Substitutions in a minibinder against a DUF3077 domain-containing protein

The target was a DUF3077 domain-containing protein from Enterobacteriaceae.

Target sequence: MEDKKFEVDAGVEKEIIECFIGFIPPDTLPQLTEVAARMMAAAAIDKAVEMGKELNLTPEEAINRLLISLKYGHEMLERGETIH

Starting binder sequence: SRRKKIAKIIRRGLESDDDKEALKELKEVVETPEDKLIKKFYKVFKVGLKKFKKTIKLFKKKDKDEDGKEDVKYEEEIADMMIEKMVDAAENFN

Folding the sequences together gives this model.
């Protein structure tokens, strides 16, 4: 059984960027929001890959875990719950 | 230089939960249109950073299952990288 190697898919990267865009209110300038989100995504991806090496994760697995984390966080913020 | 002062203030603001002091300090140093754009970007960036920290912190607490040494560094290392990129952008902005 032969699996195709996971490459950073434009779709996965786009989903990560959109999670960060969603953290920023839409009433800011859209270009600033997109640039900030891309910068945050790049930093998060780089660090997730680096930390994944210590956990014996491939880059693809590390990036996918990051995306899963961001999606759960986004859902919790949409419900408006906060922790005191 | 003024650019380095701005970057220092931004770094402190991103590392702190309280940005009122950083915004007051930026008001005194910001002069050019480029400085003002950097200040706007800092505000946007900090909102995203704070939300990211909340989400990662919640996720780690929920899924934690071992180690006497807390693995809180995951969130902090990602946040530190974000801060470094923002500071670099502030220093090198034309």
């Amino acid at each position: 059984m032969e699996d195709k190697k996971f490459e950073v898919d434009a779709g996965v990267e786009k989903e990560i960027i959109e999670c960060f865009i969603g953290f920023i209110p839409p009433d800011t300038l859209p270009q600033l929001t997109e640039v900030a989100a891309r910068m945050m995504a790049a930093a998060a991806i780089d660090k997730a890959v680096e930390m994944g090496k210590e956990l014996n994760l491939t880059p693809e697995e590390a990036i996918n875990r990051l995306l899963i984390s961001l999606k759960y966080g986004h859902e919790m913020l949409e419900r408006g719950e906060t922790i005191h | 230089s003024r650019r380095k002062k701005i970057a220092k203030i931004i770094r402190r603001g991103l590392e702190s939960d309280d940005d009122k002091e950083a915004l007051k300090e930026l008001k005194e140093v910001v002069e050019t249109p480029e400085d003002k754009l950097i200040k706007k970007f800092y505000k946007v960036f900090k909102v995203g950073l704070k939300k990211f920290k909340k989400t990662i912190k919640l996720f780690k607490k929920k899924d934690k299952d071992e180690d006497g040494k807390e693995d809180v560094k995951y969130e902090e290392e990602i946040a530190d990288m974000m801060i470094e990129k923002m500071v670099d952008a502030a220093e090198n902005f034309n």

All structures and effects on binding are a prediction model's estimates, presumably sensible but not measured.

In round 1, M82H made the binder far less likely to bind than the starting design, by the model. M82, in binder helix 4, had rested against target F20 and M40, whereas the histidine variant could not be placed reliably. A flexible, nonpolar methionine probably suited this hydrophobic patch better than a rigid, polar ring. The substitution was dropped.

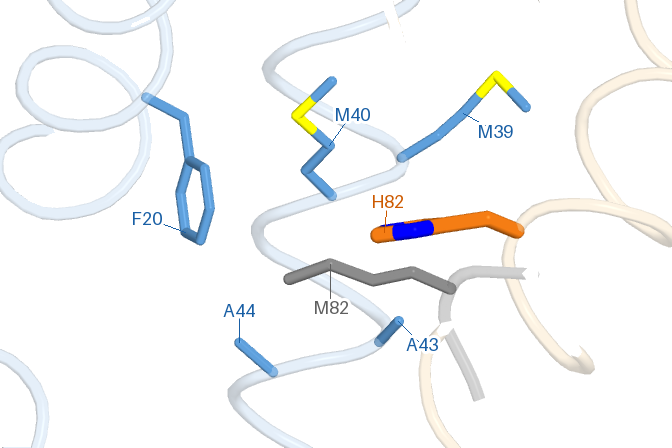
Binder M82H near target F20, M39, M40, A43 and A44, with the old side chain in gray, the new one in orange and target residues in blue. Only one of the repeated predictions is pictured each time, with dashes for its possible hydrogen bonds; the text goes by what most predictions agree on, which may be fewer bonds.

Round 2 tested Y74W, which was computed to be about neutral. In helix 4, the tyrosine had contacted target M51, and the larger tryptophan also reached target A48 and R65, while binder L37 lost contact with target L32. Covering more surface here brought no clear advantage, and the starting design remained the best design so far.

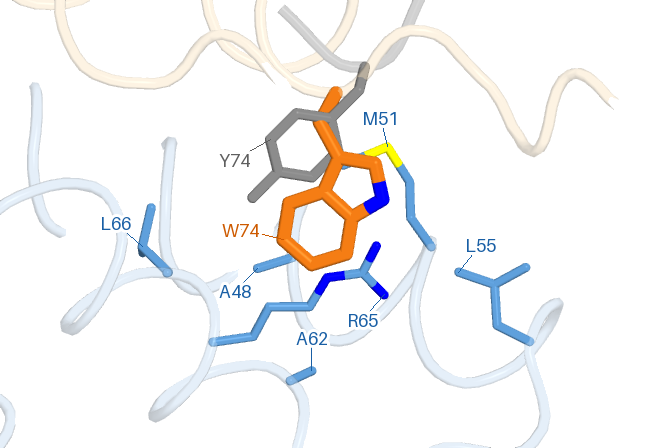
Binder Y74W with target A48, M51, R65 and L66.

With V47A+D71L+M81A in round 3, the binder was more likely to bind, by the model. In helix 3, A47 kept the valine's contact with target P25. In helix 4, L71 grazed target S69, where the aspartate had had no regular partner, and A81 retained target K47 but gave up target A43. Hydrogen bonds appeared from binder Y74 to the backbone of target A62 and from binder E75 to target S69, and binder K40 replaced L37 and F41 against target L32. Removing a charge at the edge of the interface may have helped, but the individual effects could not be separated. All three substitutions were carried forward.

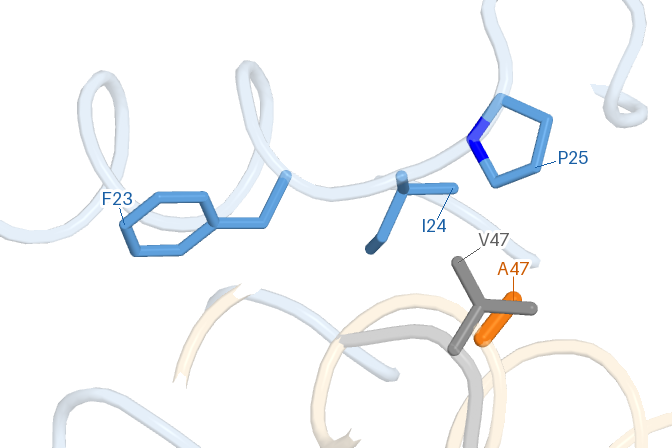
Binder V47A with target F23, I24 and P25.

L58K, in round 4, was computed to be unfavorable relative to the new best design so far. The helix 3 leucine had lain against target M76 and L77, and lysine kept only M76. Binder T55 also lost target L77, and the hydrogen bond from binder E75 to target S69 disappeared, among other shifts. A charged side chain was probably a poor match for these nonpolar neighbors, and L58 was retained.

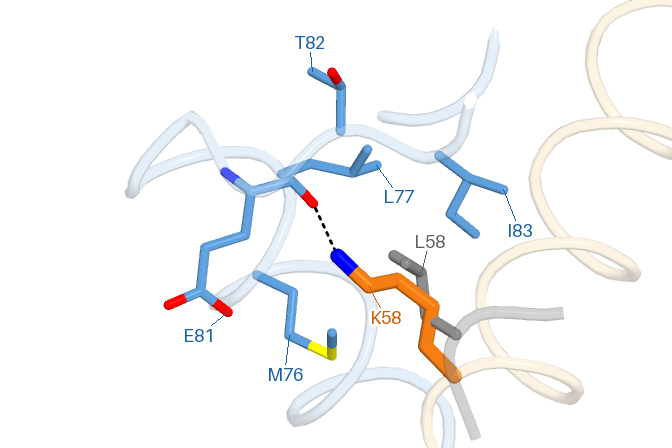
Binder L58K with target M76, L77, E81, T82 and I83.

Round 5 introduced F59V, and the model rated the variant more likely to bind. The phenylalanine in helix 3 had spanned target Y72, G73 and M76, whereas valine met only Y72. Binder L71 gained target A62 and binder K85 gained target A42, while binder V44 lost target L32 and binder K54 and L58 lost target L77. These contacts did not readily explain the gain, although a smaller side chain may have relieved crowding against the target helix. F59V was kept.

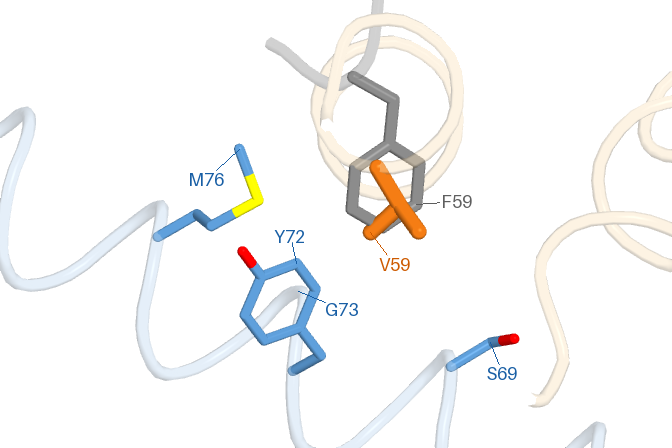
Binder F59V with target S69, Y72, G73 and M76.

In round 6, F41L left the modelled likelihood of binding essentially unchanged. Leucine at this helix 3 position covered target V35, A36 and M39 just as phenylalanine had, with some contacts exchanged elsewhere. The patch therefore seemed to accept a nonpolar side chain with or without an aromatic ring. The substitution was not adopted.

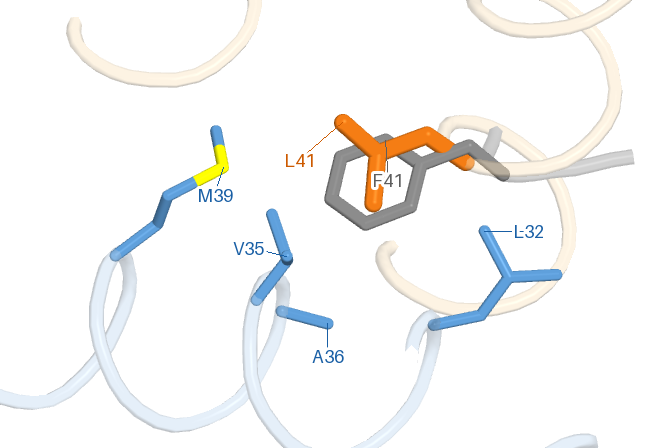
Binder F41L with target L32, V35, A36 and M39.

The round 7 substitution, L58S, was computed to be unfavorable. In the best design so far, L58 sat against target M76, which the short, polar serine scarcely reached. New contacts from binder V44 to target L32 and from binder E77 to target M51 evidently did not compensate. Together with L58K, this suggested that binder position 58 needed a nonpolar side chain of sufficient length, and the leucine stayed.

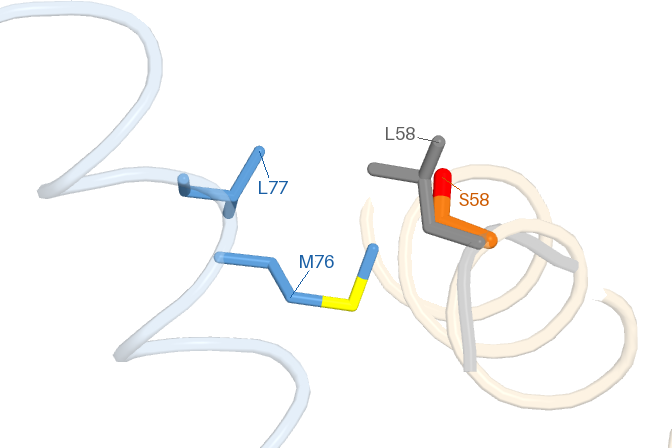
Binder L58S with target M76 and L77.

By the model, E75L in round 8 made binding more likely. The helix 4 glutamate no longer held a consistent contact with the target, and leucine only brushed target S69. Elsewhere, binder V44 regained target L32 and binder K54 and L58 regained target L77, while binder F52, L71 and M82 lost target F20, A62 and A43, respectively. So light a direct contact was unlikely to account for the result, which may instead have reflected removal of a poorly paired charge or a small shift in how the helices sat. E75L joined the best design so far.

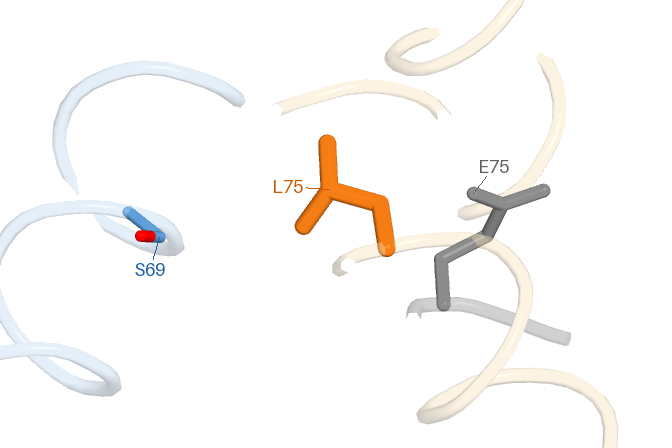
Binder E75L with target S69.

Round 9 tested T55Y, with a computed effect that was neither favorable nor unfavorable. The helix 3 threonine had contacted target F23, G73 and L77. Tyrosine gave up F23 but extended across target S69, Y72, G73, M76 and L77 and formed a hydrogen bond to the S69 backbone. Binder F52 lost target L70 and binder V59 lost target Y72, so the large ring may have gained its contacts at its neighbors' expense. T55 was retained.

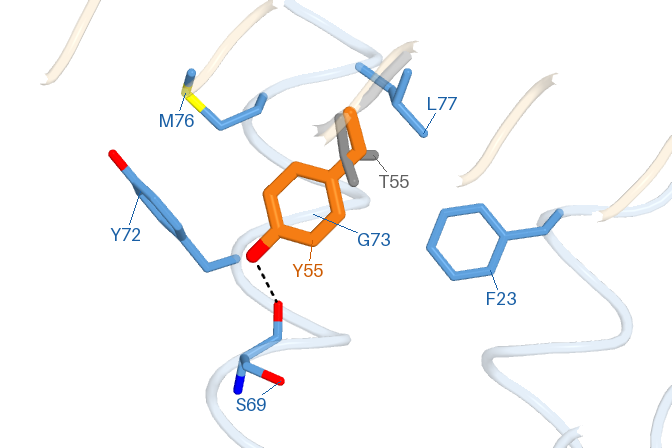
Binder T55Y with target F23, S69, Y72, G73, M76 and L77.

The round 10 variant, E70M+E77D+K85I, was about as likely to bind as the best design so far, by the model. All three sites lay in helix 4. Neither residue at binder position 70 engaged the target consistently. The shorter D77 kept target M51 but lost the glutamate's packing and salt bridge with target K47, and I85 met target M39 and A43 as the lysine had. Either the salt bridge contributed little or the other substitutions offset its loss. None was carried forward.

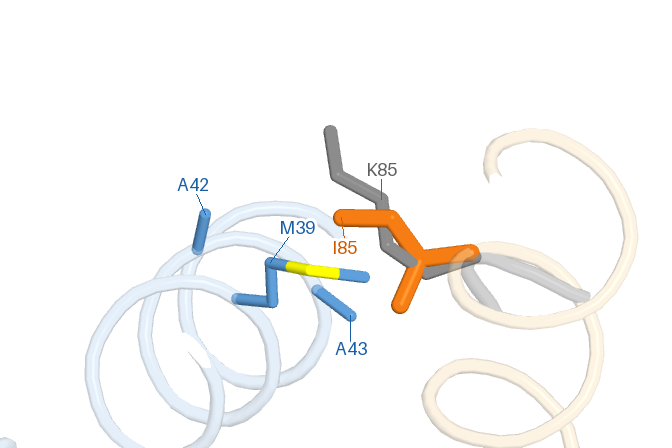
Binder K85I with target M39, A42 and A43.

In round 11, D63L was computed to be roughly neutral. The aspartate, in the loop between binder helices 3 and 4, had formed a hydrogen bond to target Y72, and leucine leaned against the same residue instead. Tyrosine offers both a hydroxyl group and a nonpolar ring, so one interaction may have stood in for the other. D63 stayed.

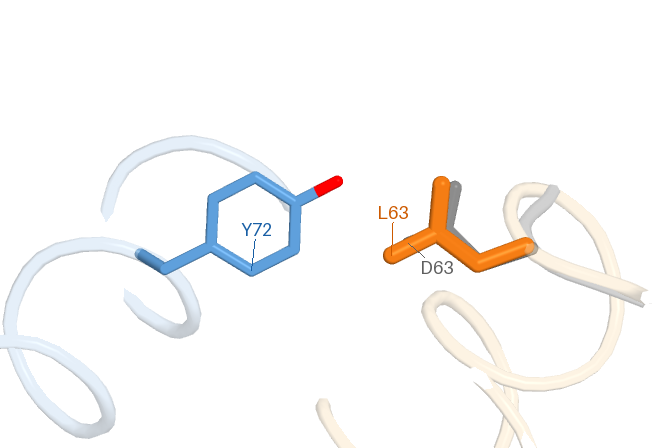
Binder D63L with target Y72.

Round 12 combined G48E+K51W+M82H and was computed to be strongly unfavorable. In helix 3, G48 had lain just within reach of target F23, I24 and M40, and glutamate brought a charged side chain against F23 and M40. Binder W51 kept the lysine's partners, target F23 and L77. Binder H82 this time stayed against target F20 and M40 and formed a hydrogen bond to the M40 backbone. Placing polar groups in this hydrophobic patch was a plausible cause, consistent with round 1, although each substitution's share was unknown. The set was discarded.

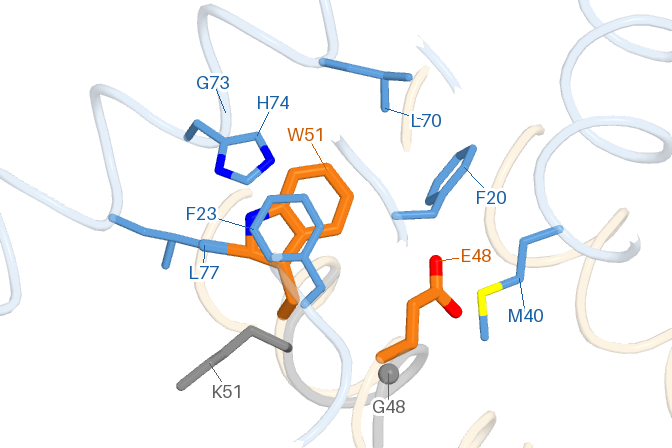
Binder G48E+K51W with target F20, F23, M40, L70 and L77.

K61Y, in round 13, made binding neither more nor less likely, by the model. Neither lysine nor tyrosine formed a lasting target contact from this site near the end of helix 3, which probably explained the indifference. The lysine was kept.

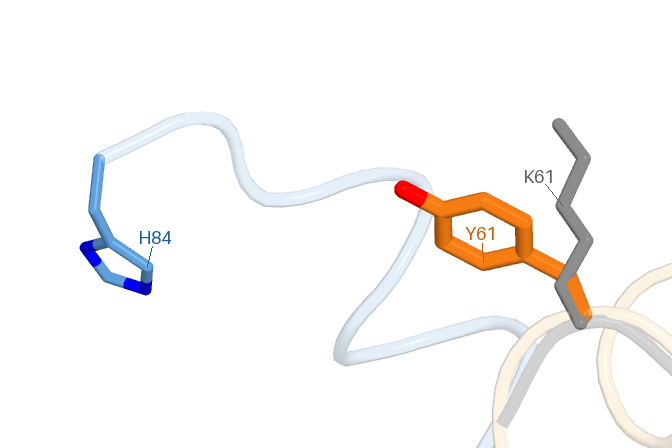
Binder K61Y with target H84.

In round 14, F45I+F52T+E77I left the binder far less likely to bind, by the model. In helix 3, I45 kept target M39 but exchanged target M40 for A36, and T52 kept target F23 but lost target L70. In helix 4, I77 still lay against target K47 and M51 but could not form the salt bridge. Binder K51 and K54 also lost target L77, among other shifts. Because loss of the salt bridge had been tolerated in round 10, shrinking the phenylalanines seemed the likelier cause, though neither change was tested alone. The substitutions were dropped.

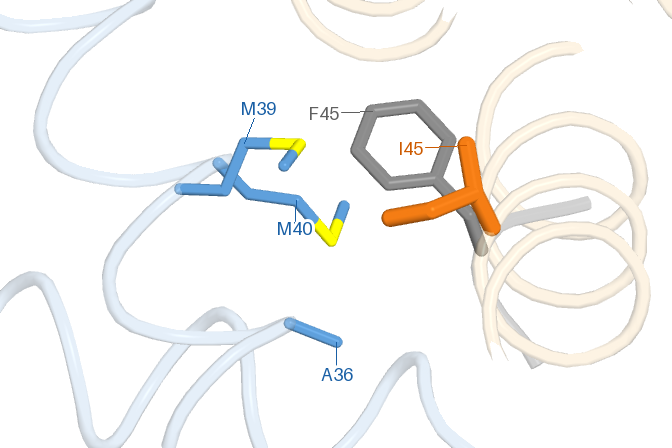
Binder F45I with target A36, M39 and M40.

Round 15 tested D63N, which was computed to make little difference. Asparagine preserved the loop's hydrogen bond to target Y72. As with D63L, the negative charge appeared dispensable, but removing it offered no gain and the best design so far was unchanged.

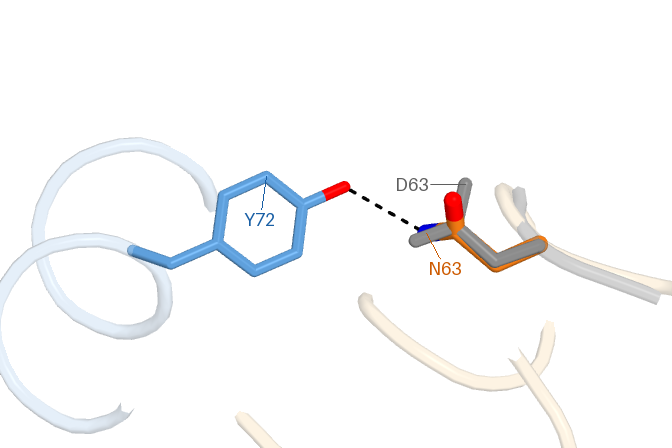
Binder D63N with target Y72.

With K85M in round 16, the binder was about equally likely to bind, by the model. Methionine kept the helix 4 lysine's contacts with target M39 and A43 and added target A42. The hydrocarbon portion of lysine probably already supplied what this surface could use, which also fitted the tolerance of isoleucine in round 10. K85 was retained.

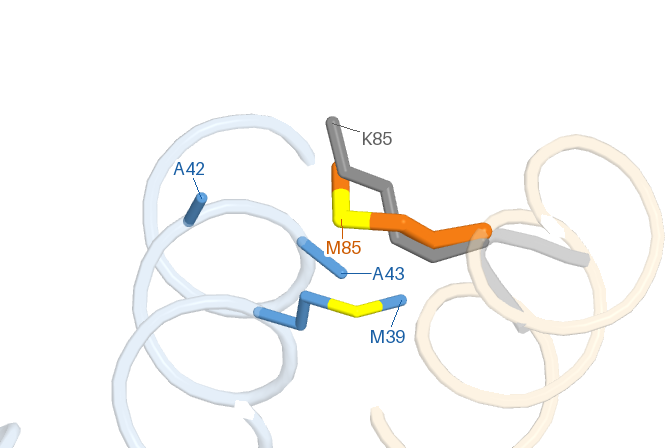
Binder K85M with target M39, A42 and A43.

The best design overall was that of round 8, carrying V47A+F59V+D71L+E75L+M81A. By the model, it was far more likely to bind than the starting design, and its interface was predicted with confidence.

Final binder sequence: SRRKKIAKIIRRGLESDDDKEALKELKEVVETPEDKLIKKFYKVFKAGLKKFKKTIKLVKKKDKDEDGKELVKYLEEIADAMIEKMVDAAENFN

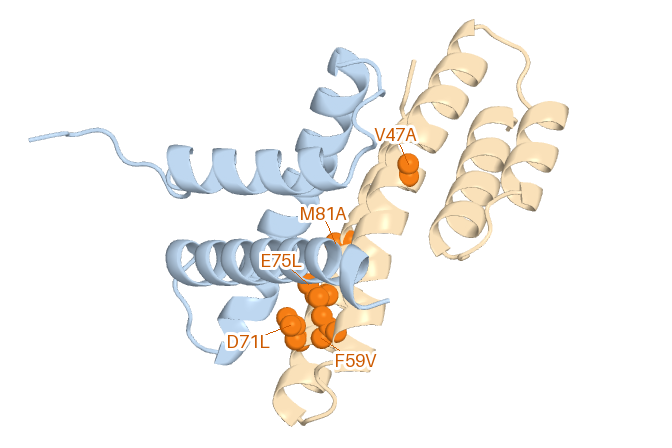
The final complex, with the target in pale blue, the binder in pale orange and the side chains that differ from the start as orange spheres.

Overall, the predictions favored a largely nonpolar face on binder helices 3 and 4. Binder F41, F45, F52 and M82 supplied bulky hydrophobic side chains to the surface formed by target F20, F23, V35, A36, M39, M40 and L70, and leucine served about as well at position 41. Binder L58 covered target M76 and L77, while binder Y74 and I78 covered the region around target M51 and L66. Valine was preferred to phenylalanine at binder position 59 and leucine to glutamate at 75, whereas binder A47, L71 and A81 were supported only as a group. Binder positions 61, 63 and 85 tolerated different chemistries, and larger rings at 55 and 74 added contacts without predicted benefit. The predictions argued against histidine at binder position 82 and charged or small polar residues at 58 and, less certainly because they were tested only in combination, against a charge at 48 and smaller side chains at 45 and 52.